# Editing a minibinder against an Enterococcus DUF3173 protein

The surface this binder covered in the models was a patchwork of helix and loop, with hydrophobic and aromatic side chains lying among polar and charged ones. It belongs to a DUF3173 domain-containing protein from Enterococcus, and the sequence used may represent just one domain.

Target sequence: MEKELDVMVSRSDLIEIGFKPTQASNMLKKSKEYLVKVEGVSFYDNRQINVVPARIIEKLFHIQISKREV

The starting design was a helical minibinder of 91 residues: SVLELKRREIILFMLYTVRQAGKRFSDEFIRLYRELREAALKGDDERIKEIVKKAIEKLKEIDEDEAKEMVSKLEYALDQFKKVVEKLEAQ

Here is the predicted structure of the unmutated complex.
């Protein structure tokens, strides 16, 4: 069994996928709100945290994000 | 649990930030990223703290605004990680 770490998604990643800058910013805002309010992960209640797990983007916006490996 | 989820999320952010430091500054941070990834997969909380502290100290040597921002982010993440680990151990 192989464990895989989640991929973090930035505003730039969302723009590269094809979202407009304002759409990307709103997606991150909504994702952070969900993490804090619904999942209870208060870590994201900080302006300096500017990425979210791909799983949250996929869950909230019903899209699939290609995962890259380095 | 919520605490285990918080721990995982903090680790993911640490990994992301150290990897970004490698992309922006030097391959030394890529080596730290790989060590951090191994420690995360093993669940080795003490080694995670050690590696992140090392990344912070090396970023502090870089006189650039972006490095200072990464220091602030990693210091926040390390503080939050320590608190979560303490709570998990206090079962």
């Amino acid at each position: 069994m192989e464990k895989e770490l989640d991929v973090m998604v930035s505003r730039s990643d969302l723009i590269e996928i094809g979202f407009k800058p304002t759409q990307a910013s709103n997606m991150l805002k909504k994702s952070k709100e969900y993490l804090v309010k619904v999942e209870g992960v208060s870590f994201y209640d900080n302006r300096q945290i500017n990425v979210v797990p791909a799983r949250i983007i996929e869950k909230l916006f019903h899209i699939q994000i290609s995962k890259r490996e380095v | 649990s919520v605490l285990e989820l918080k721990r995982r999320e903090i680790i993911l952010f640490m990994l992301y930030t150290v990897r970004q430091a490698g992309k922006r500054f030097s391959d030394e941070f890529i080596r730290l990223y790989r060590e951090l990834r191994e420690a995360a997969l093993k669940g080795d909380d003490e080694r995670i703290k050690e590696i992140v502290k090392k990344a912070i100290e090396k970023l502090k040597e870089i006189d650039e605004d972006e490095a200072k921002e990464m220091v602030s982010k990693l210091e926040y993440a390390l503080d939050q990680f320590k608190k979560v680990v303490e709570k998990l151990e206090a079962q």

The binder met the target mainly through helices 1 and 4. Helix 1 ran past the target's L5, D6 and M8, the stretch from E39 to Y44, and I49 and V51. Helix 4 lay against the target's F43, N46, Q48 and I49.

All structures and outcomes here were computed, with no experiment behind them. At each step, a script edited the baseline, meaning the best design so far, and the result was compared with it.

## Step 1: E69M

The E69M edit left predicted affinity about the same. Position 69, on binder helix 4, made no steady target contact as either glutamate or methionine. Trading a charge for a hydrophobic chain apparently mattered little there, and the baseline was unchanged.

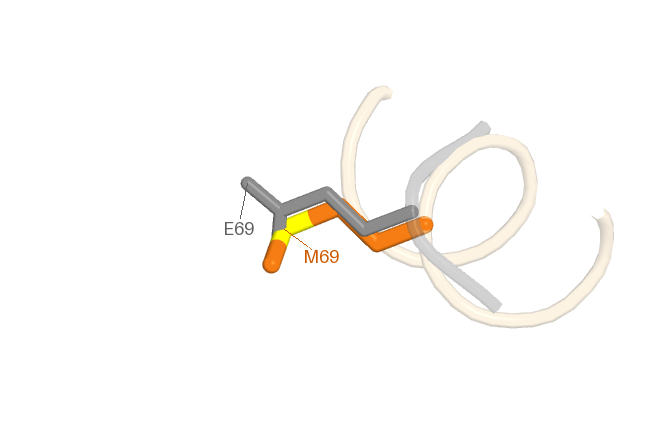
The E69M edit, with the old side chain in gray and the new one in orange; target residues, blue in these close-ups, are too distant to be drawn here. In every panel, a dashed line is a polar contact in that particular model; the text follows the consensus of the predictions, so the two can differ.

## Step 2: F13L and L15T

Together, F13L and L15T came out far behind in the prediction. On binder helix 1, F13 had packed against the target's F43, I49 and V51, and leucine kept the first two but lost V51. The binder's L15 had rested on the target's L5, which threonine only grazed.

Both edits thinned the hydrophobic contact, and a new hydrogen bond from the binder's K73 to the target's N50 evidently did not compensate. This step could not separate the two edits, and neither was kept.

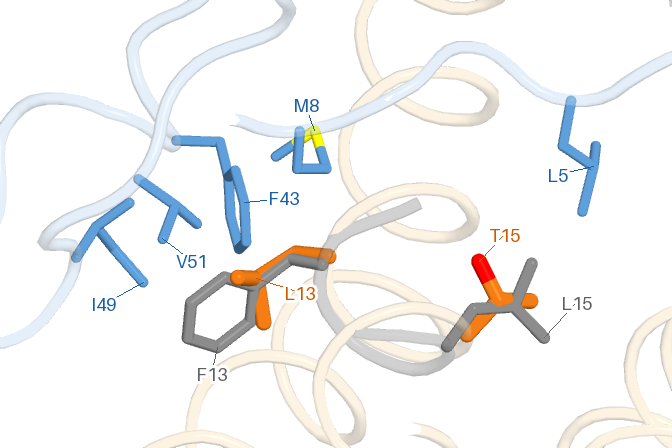
F13L and L15T, with target residues L5, M8, F43, I49 and V51.

## Step 3: Y76W

With Y76W, predicted affinity was much lower. On binder helix 4, Y76 had packed against the target's F43, N46 and I49 while hydrogen bonding to the backbone of F43. The tryptophan variant could not be placed reliably on the target, so its contacts are unknown. Tryptophan is bulkier and lacks the hydroxyl, and either difference may have spoiled the fit. Tyrosine stayed.

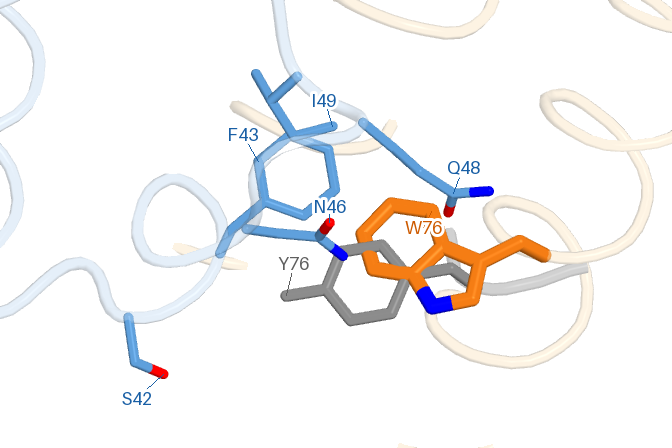
Y76W, with target residues S42, F43, N46, Q48 and I49.

## Step 4: Y76T

Y76T was predicted to impair binding severely. Again, no trustworthy binding arrangement emerged. Threonine has a hydroxyl, but holds it close to the helix and offers no ring to lay against the target's F43 and I49. With both a larger and a smaller residue falling behind, the site seemed to suit tyrosine's combination of shape and reach, and the edit was dropped.

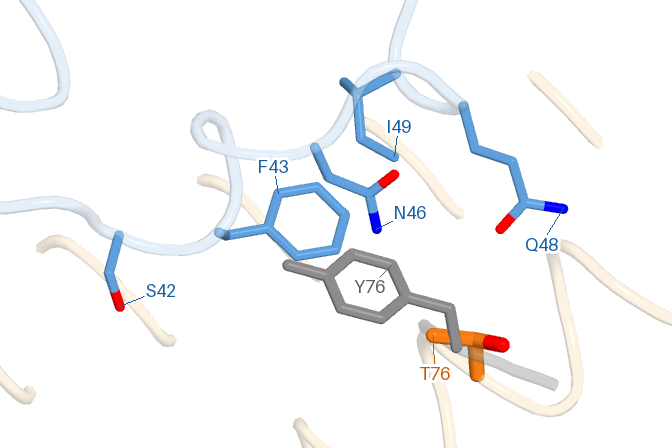
Y76T, with target residues S42, F43, N46, Q48 and I49.

## Step 5: E9Q

E9Q came out about level with the baseline in the prediction. On binder helix 1, E9 had packed against the target's V41 and Y44 and hydrogen bonded to Y44, and glutamine did the same.

Removing the charge cost a salt bridge to the target's R55 but ended a like-charge encounter with its D6. The binder's R8 also no longer sat near R55, another like charge. These effects may have cancelled, suggesting that the negative charge was dispensable. The baseline retained E9.

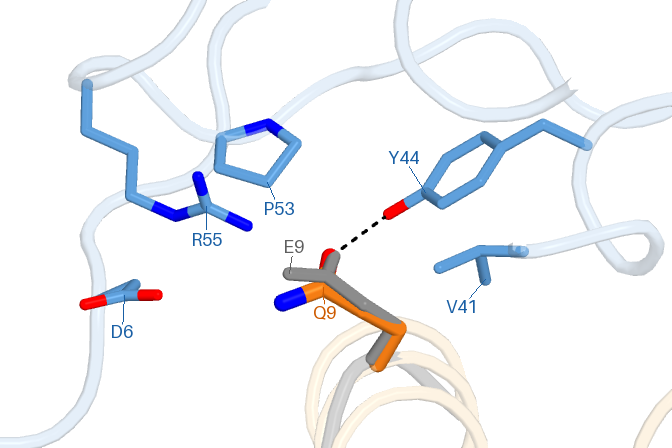
E9Q, with target residues D6, V41, Y44, P53 and R55.

## Step 6: F13M

The F13M variant was predicted to bind far worse. Methionine still touched the target's F43, I49 and V51, and the binder's K73 gained a hydrogen bond to the target's N50, so the contacts alone did not explain the drop. Perhaps a flexible chain covered this patch less snugly than a flat, rigid ring. The edit was discarded.

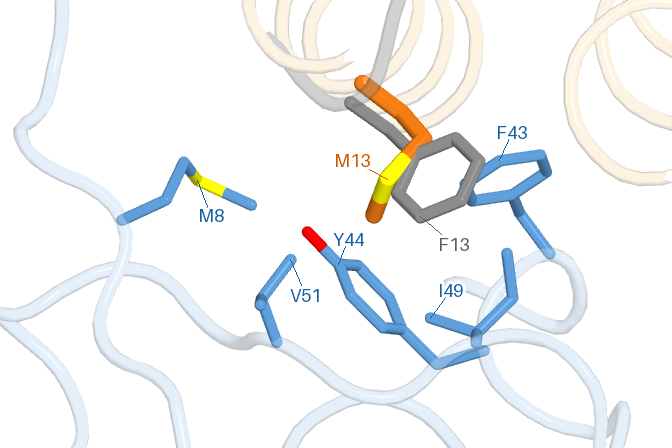
F13M, with target residues M8, F43, Y44, I49 and V51.

## Step 7: F13L

On its own, F13L lowered predicted affinity sharply. Where phenylalanine had spanned the target's F43, I49 and V51, leucine left the whole binder without a dependable position. F13L was therefore enough for a large setback like that of step 2, though the effect of L15T remained unknown. F13 stayed in place.

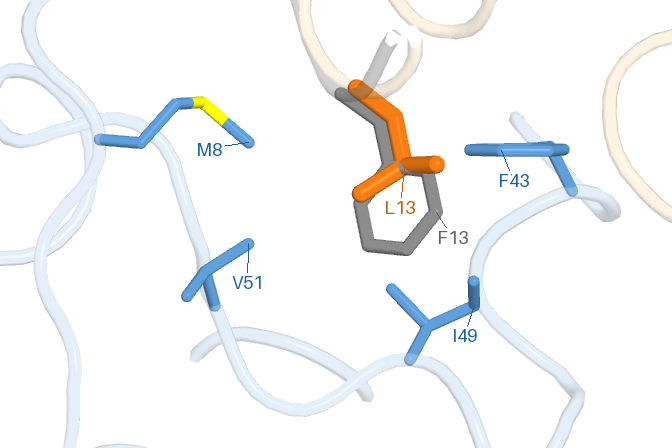
F13L, with target residues M8, F43, I49 and V51.

## Step 8: V2A and Q80Y

The pairing of V2A and Q80Y fell far behind in the prediction. Near the start of binder helix 1, V2 had touched the target's G40, a contact that alanine lost. On helix 4, Q80 had packed against the target's F43. Tyrosine kept that packing, added packing on S42, and hydrogen bonded to S42 and the F43 backbone.

Meanwhile, the binder's E9 came close to the target's like-charged E39. That repulsion or the lost G40 contact may have contributed, but neither edit was isolated and the size of the drop had no clear explanation. Despite the added hydrogen bonds, the pair was not kept.

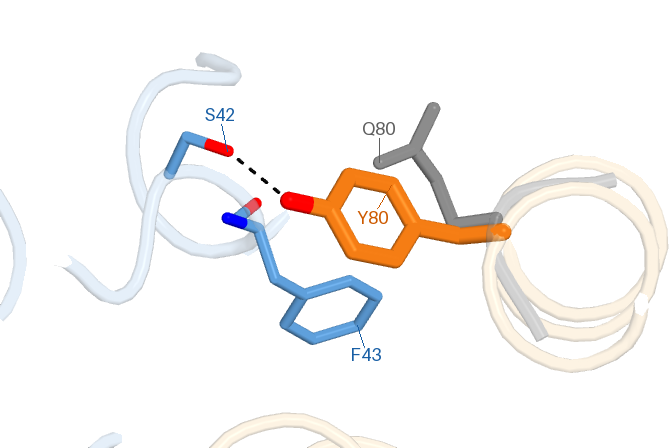
Q80Y, with target residues S42 and F43.

## Step 9: F13V

Predicted affinity was lower with F13V. Valine packed against the target's F43 and I49 but fell short of V51, and the hydrogen bond from binder K73 to target N50 reappeared. The loss was milder than with leucine or methionine, so size alone could not account for the pattern. What all three lacked was the aromatic ring, which the baseline kept.

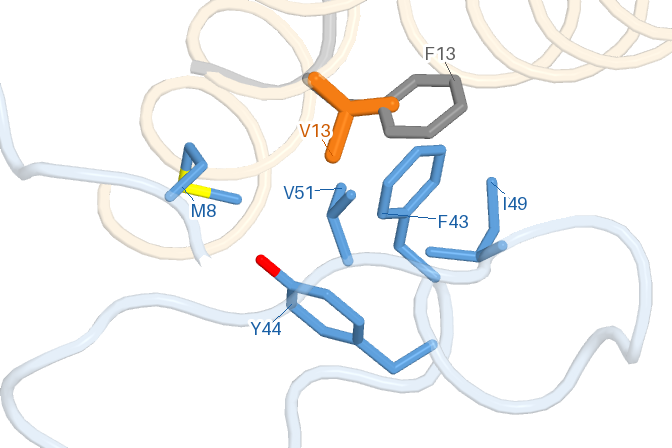
F13V, with target residues M8, F43, Y44, I49 and V51.

## Step 10: R8K and L12F

Combining R8K with L12F was predicted to impair binding. On binder helix 1, R8 had formed a salt bridge with the target's D6 while sitting near the like-charged R55. Lysine, with its shorter reach, made no steady contact. The binder's L12 had packed against the target's D6, and phenylalanine extended this to L5.

Losing the salt bridge was a plausible cause, although the larger ring could also have fitted poorly. Both edits were set aside.

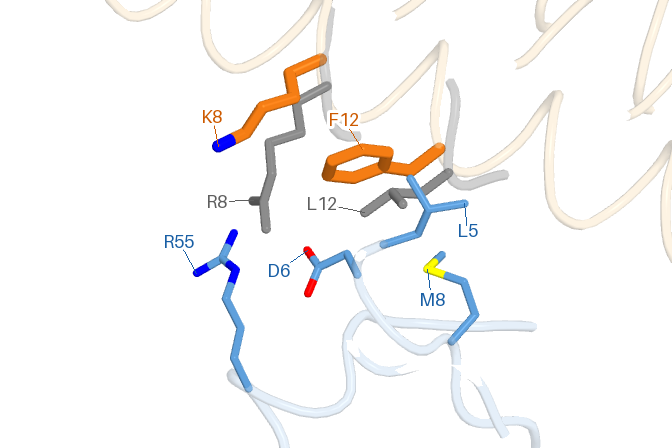
L12F and R8K, with target residues L5, D6, M8 and R55.

## Step 11: K6E

With K6E, predicted affinity was higher. Lysine at this helix 1 position had only packed against the target's V41. Glutamate kept that contact, added packing on F43, and hydrogen bonded to S42 and the backbone of F43.

A carboxylate can accept hydrogen bonds from a serine hydroxyl and from backbone NH groups, whereas lysine's amine can only donate. This part of the target therefore appeared to favor an acceptor. K6E was carried into the new baseline.

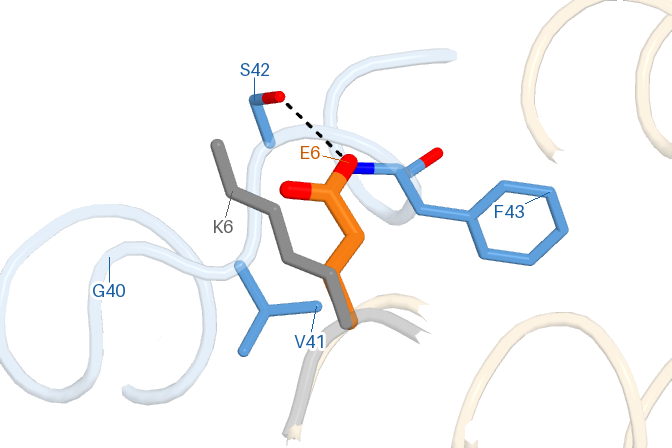
K6E, with target residues G40, V41, S42 and F43.

## Step 12: Y16V and Y76N

The design carrying Y16V and Y76N was predicted to bind much worse. The binder's Y16, on helix 1, had packed against the target's M8 and V51, while Y76 had held F43, N46 and I49 and bonded to the F43 backbone. With both rings gone, the model found no convincing way to seat the binder.

This fitted the earlier sensitivity of position 76, but left open how much Y16 mattered by itself. Both tyrosines remained in the baseline.

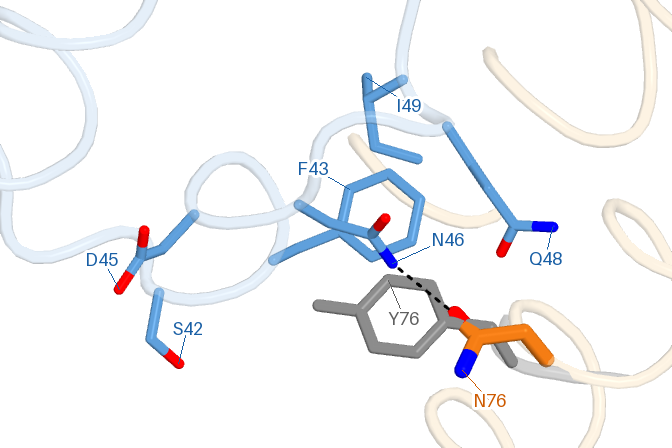
Y76N, with target residues S42, F43, D45, N46, Q48 and I49.

## Step 13: E6P and E9P

Introducing E6P and E9P lowered predicted affinity by a wide margin. Binder position 6 lost all steady contact, including its hydrogen bonds to the target's S42 and F43. At position 9, proline still packed against V41 and Y44 but lost the Y44 hydrogen bond and the R55 salt bridge.

The binder's V2 also left the target's G40, and the binder's L5 left E39 and V41. Proline lacks the backbone NH that helices rely on, so the pair probably distorted the start of helix 1 as well as removing polar contacts. Neither was retained.

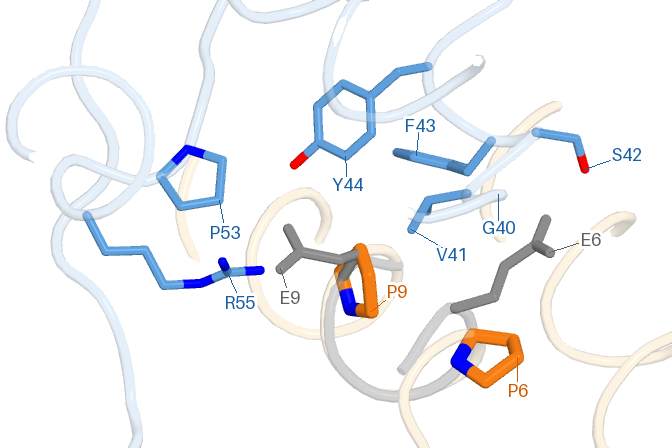
E9P and E6P, with target residues G40, V41, S42, F43, Y44, P53 and R55.

## Step 14: E9H and I10T

Together, E9H and I10T came out ahead in the prediction. At binder position 9, histidine preserved the packing on the target's V41 and Y44 and the Y44 hydrogen bond. It gave up the R55 salt bridge and reached P53. Next along helix 1, threonine packed against the target's F43, as isoleucine had.

The binder's E6 gained a hydrogen bond to the target's S42 backbone while losing its packing on F43. Contacts from binder V2 to target G40 and from binder L5 to target E39 also disappeared.

Histidine's ring may have filled this site better while still hydrogen bonding, and step 5 had already suggested that the salt bridge was expendable. Neither edit was tested alone, however, so the gain belonged to the pair. Both joined K6E in the baseline.

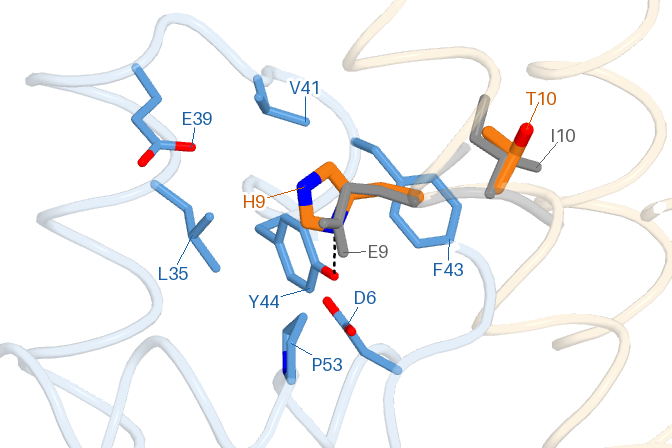
E9H and I10T, with target residues D6, L35, E39, V41, F43, Y44 and P53.

## Step 15: F13I

F13I was predicted to bind worse than the baseline. Like valine, isoleucine touched the target's F43 and I49 but missed V51, and new packing between binder H9 and target F43 apparently did not make up for it. Once more, a nonaromatic chain seemed a poor match for this patch, and phenylalanine was retained.

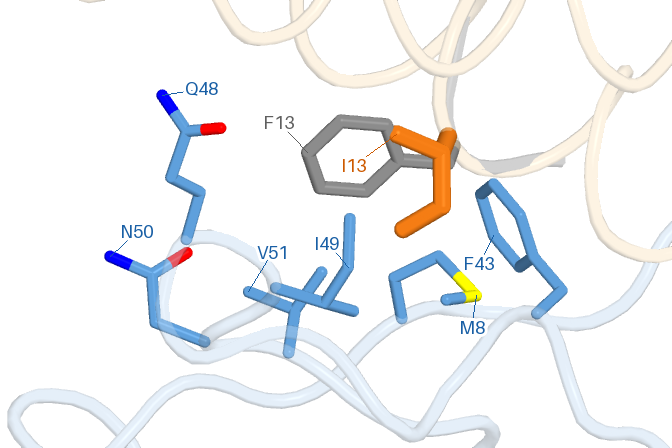
F13I, with target residues M8, F43, Q48, I49, N50 and V51.

## Step 16: E46D

Predicted binding hardly changed with E46D. This position on binder helix 3 had no lasting contact with the target before or after the edit, which shortened the side chain and preserved its charge. The baseline stayed as it was.

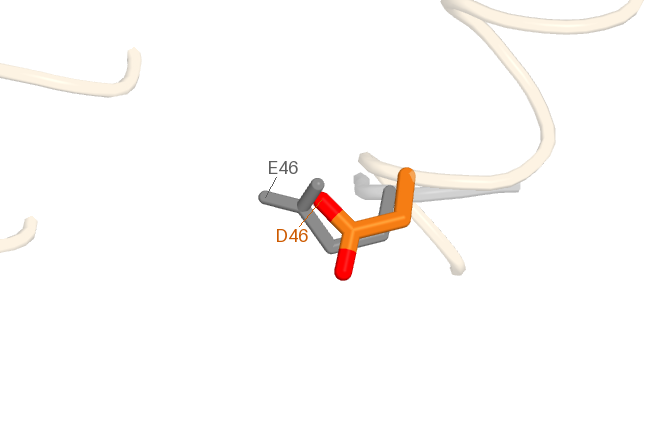
E46D, with no target residue near enough to be drawn.

## Step 17: F81H

F81H landed about even with the baseline in the prediction. Although its helix 4 neighbor Q80 touched the target, neither phenylalanine nor histidine at binder position 81 did so steadily. The more polar ring apparently made little difference to the interface, and it was not adopted.

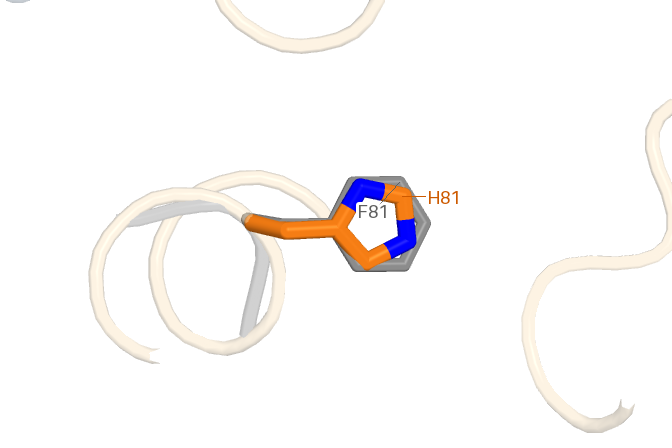
F81H, with no target residue within drawing range.

## What this target wants from a binder

The best design was the one from step 14, carrying K6E, E9H and I10T. It was predicted to bind far better than the starting design, and its interface was modelled with confidence.

Final sequence: SVLELERRHTILFMLYTVRQAGKRFSDEFIRLYRELREAALKGDDERIKEIVKKAIEKLKEIDEDEAKEMVSKLEYALDQFKKVVEKLEAQ

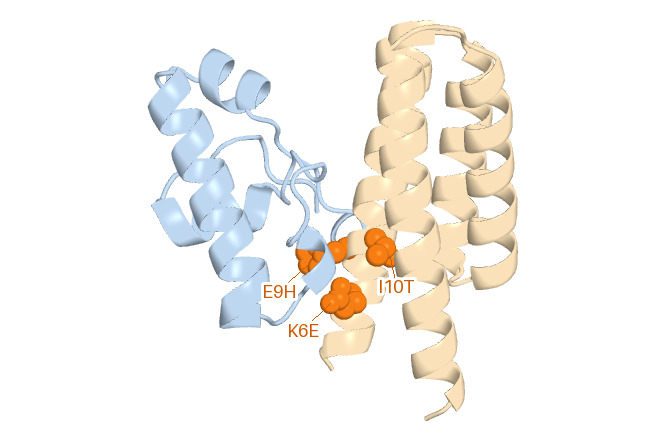
The whole final complex, with the target in pale blue, the binder in pale orange and the side chains that differ from the start as orange spheres.

The predictions favored two aromatic anchors around the target's F43 and I49. Phenylalanine at binder position 13 also reached V51 and beat every replacement tried. Tyrosine at position 76 combined packing with a hydrogen bond to the F43 backbone, and no substitute yielded a reliable complex.

Along helix 1, the predictions favored a hydrogen bond acceptor, glutamate, at position 6, facing the target's S42 and the nearby backbone. Position 9 did well with side chains that could both pack against and hydrogen bond to the target's Y44, and it needed no negative charge. The best result there came from histidine, paired with threonine at position 10.

Binder R8 against target D6, binder L15 against target L5, and binder Y16 against target M8 and V51 are reasonable to preserve, although each was changed only alongside another edit. The predictions argued against replacing either anchor, putting prolines early in helix 1, or assuming that extra contacts mean a better design. Edits at positions 46, 69 and 81, which had no steady hold on the target, left predicted binding essentially unchanged.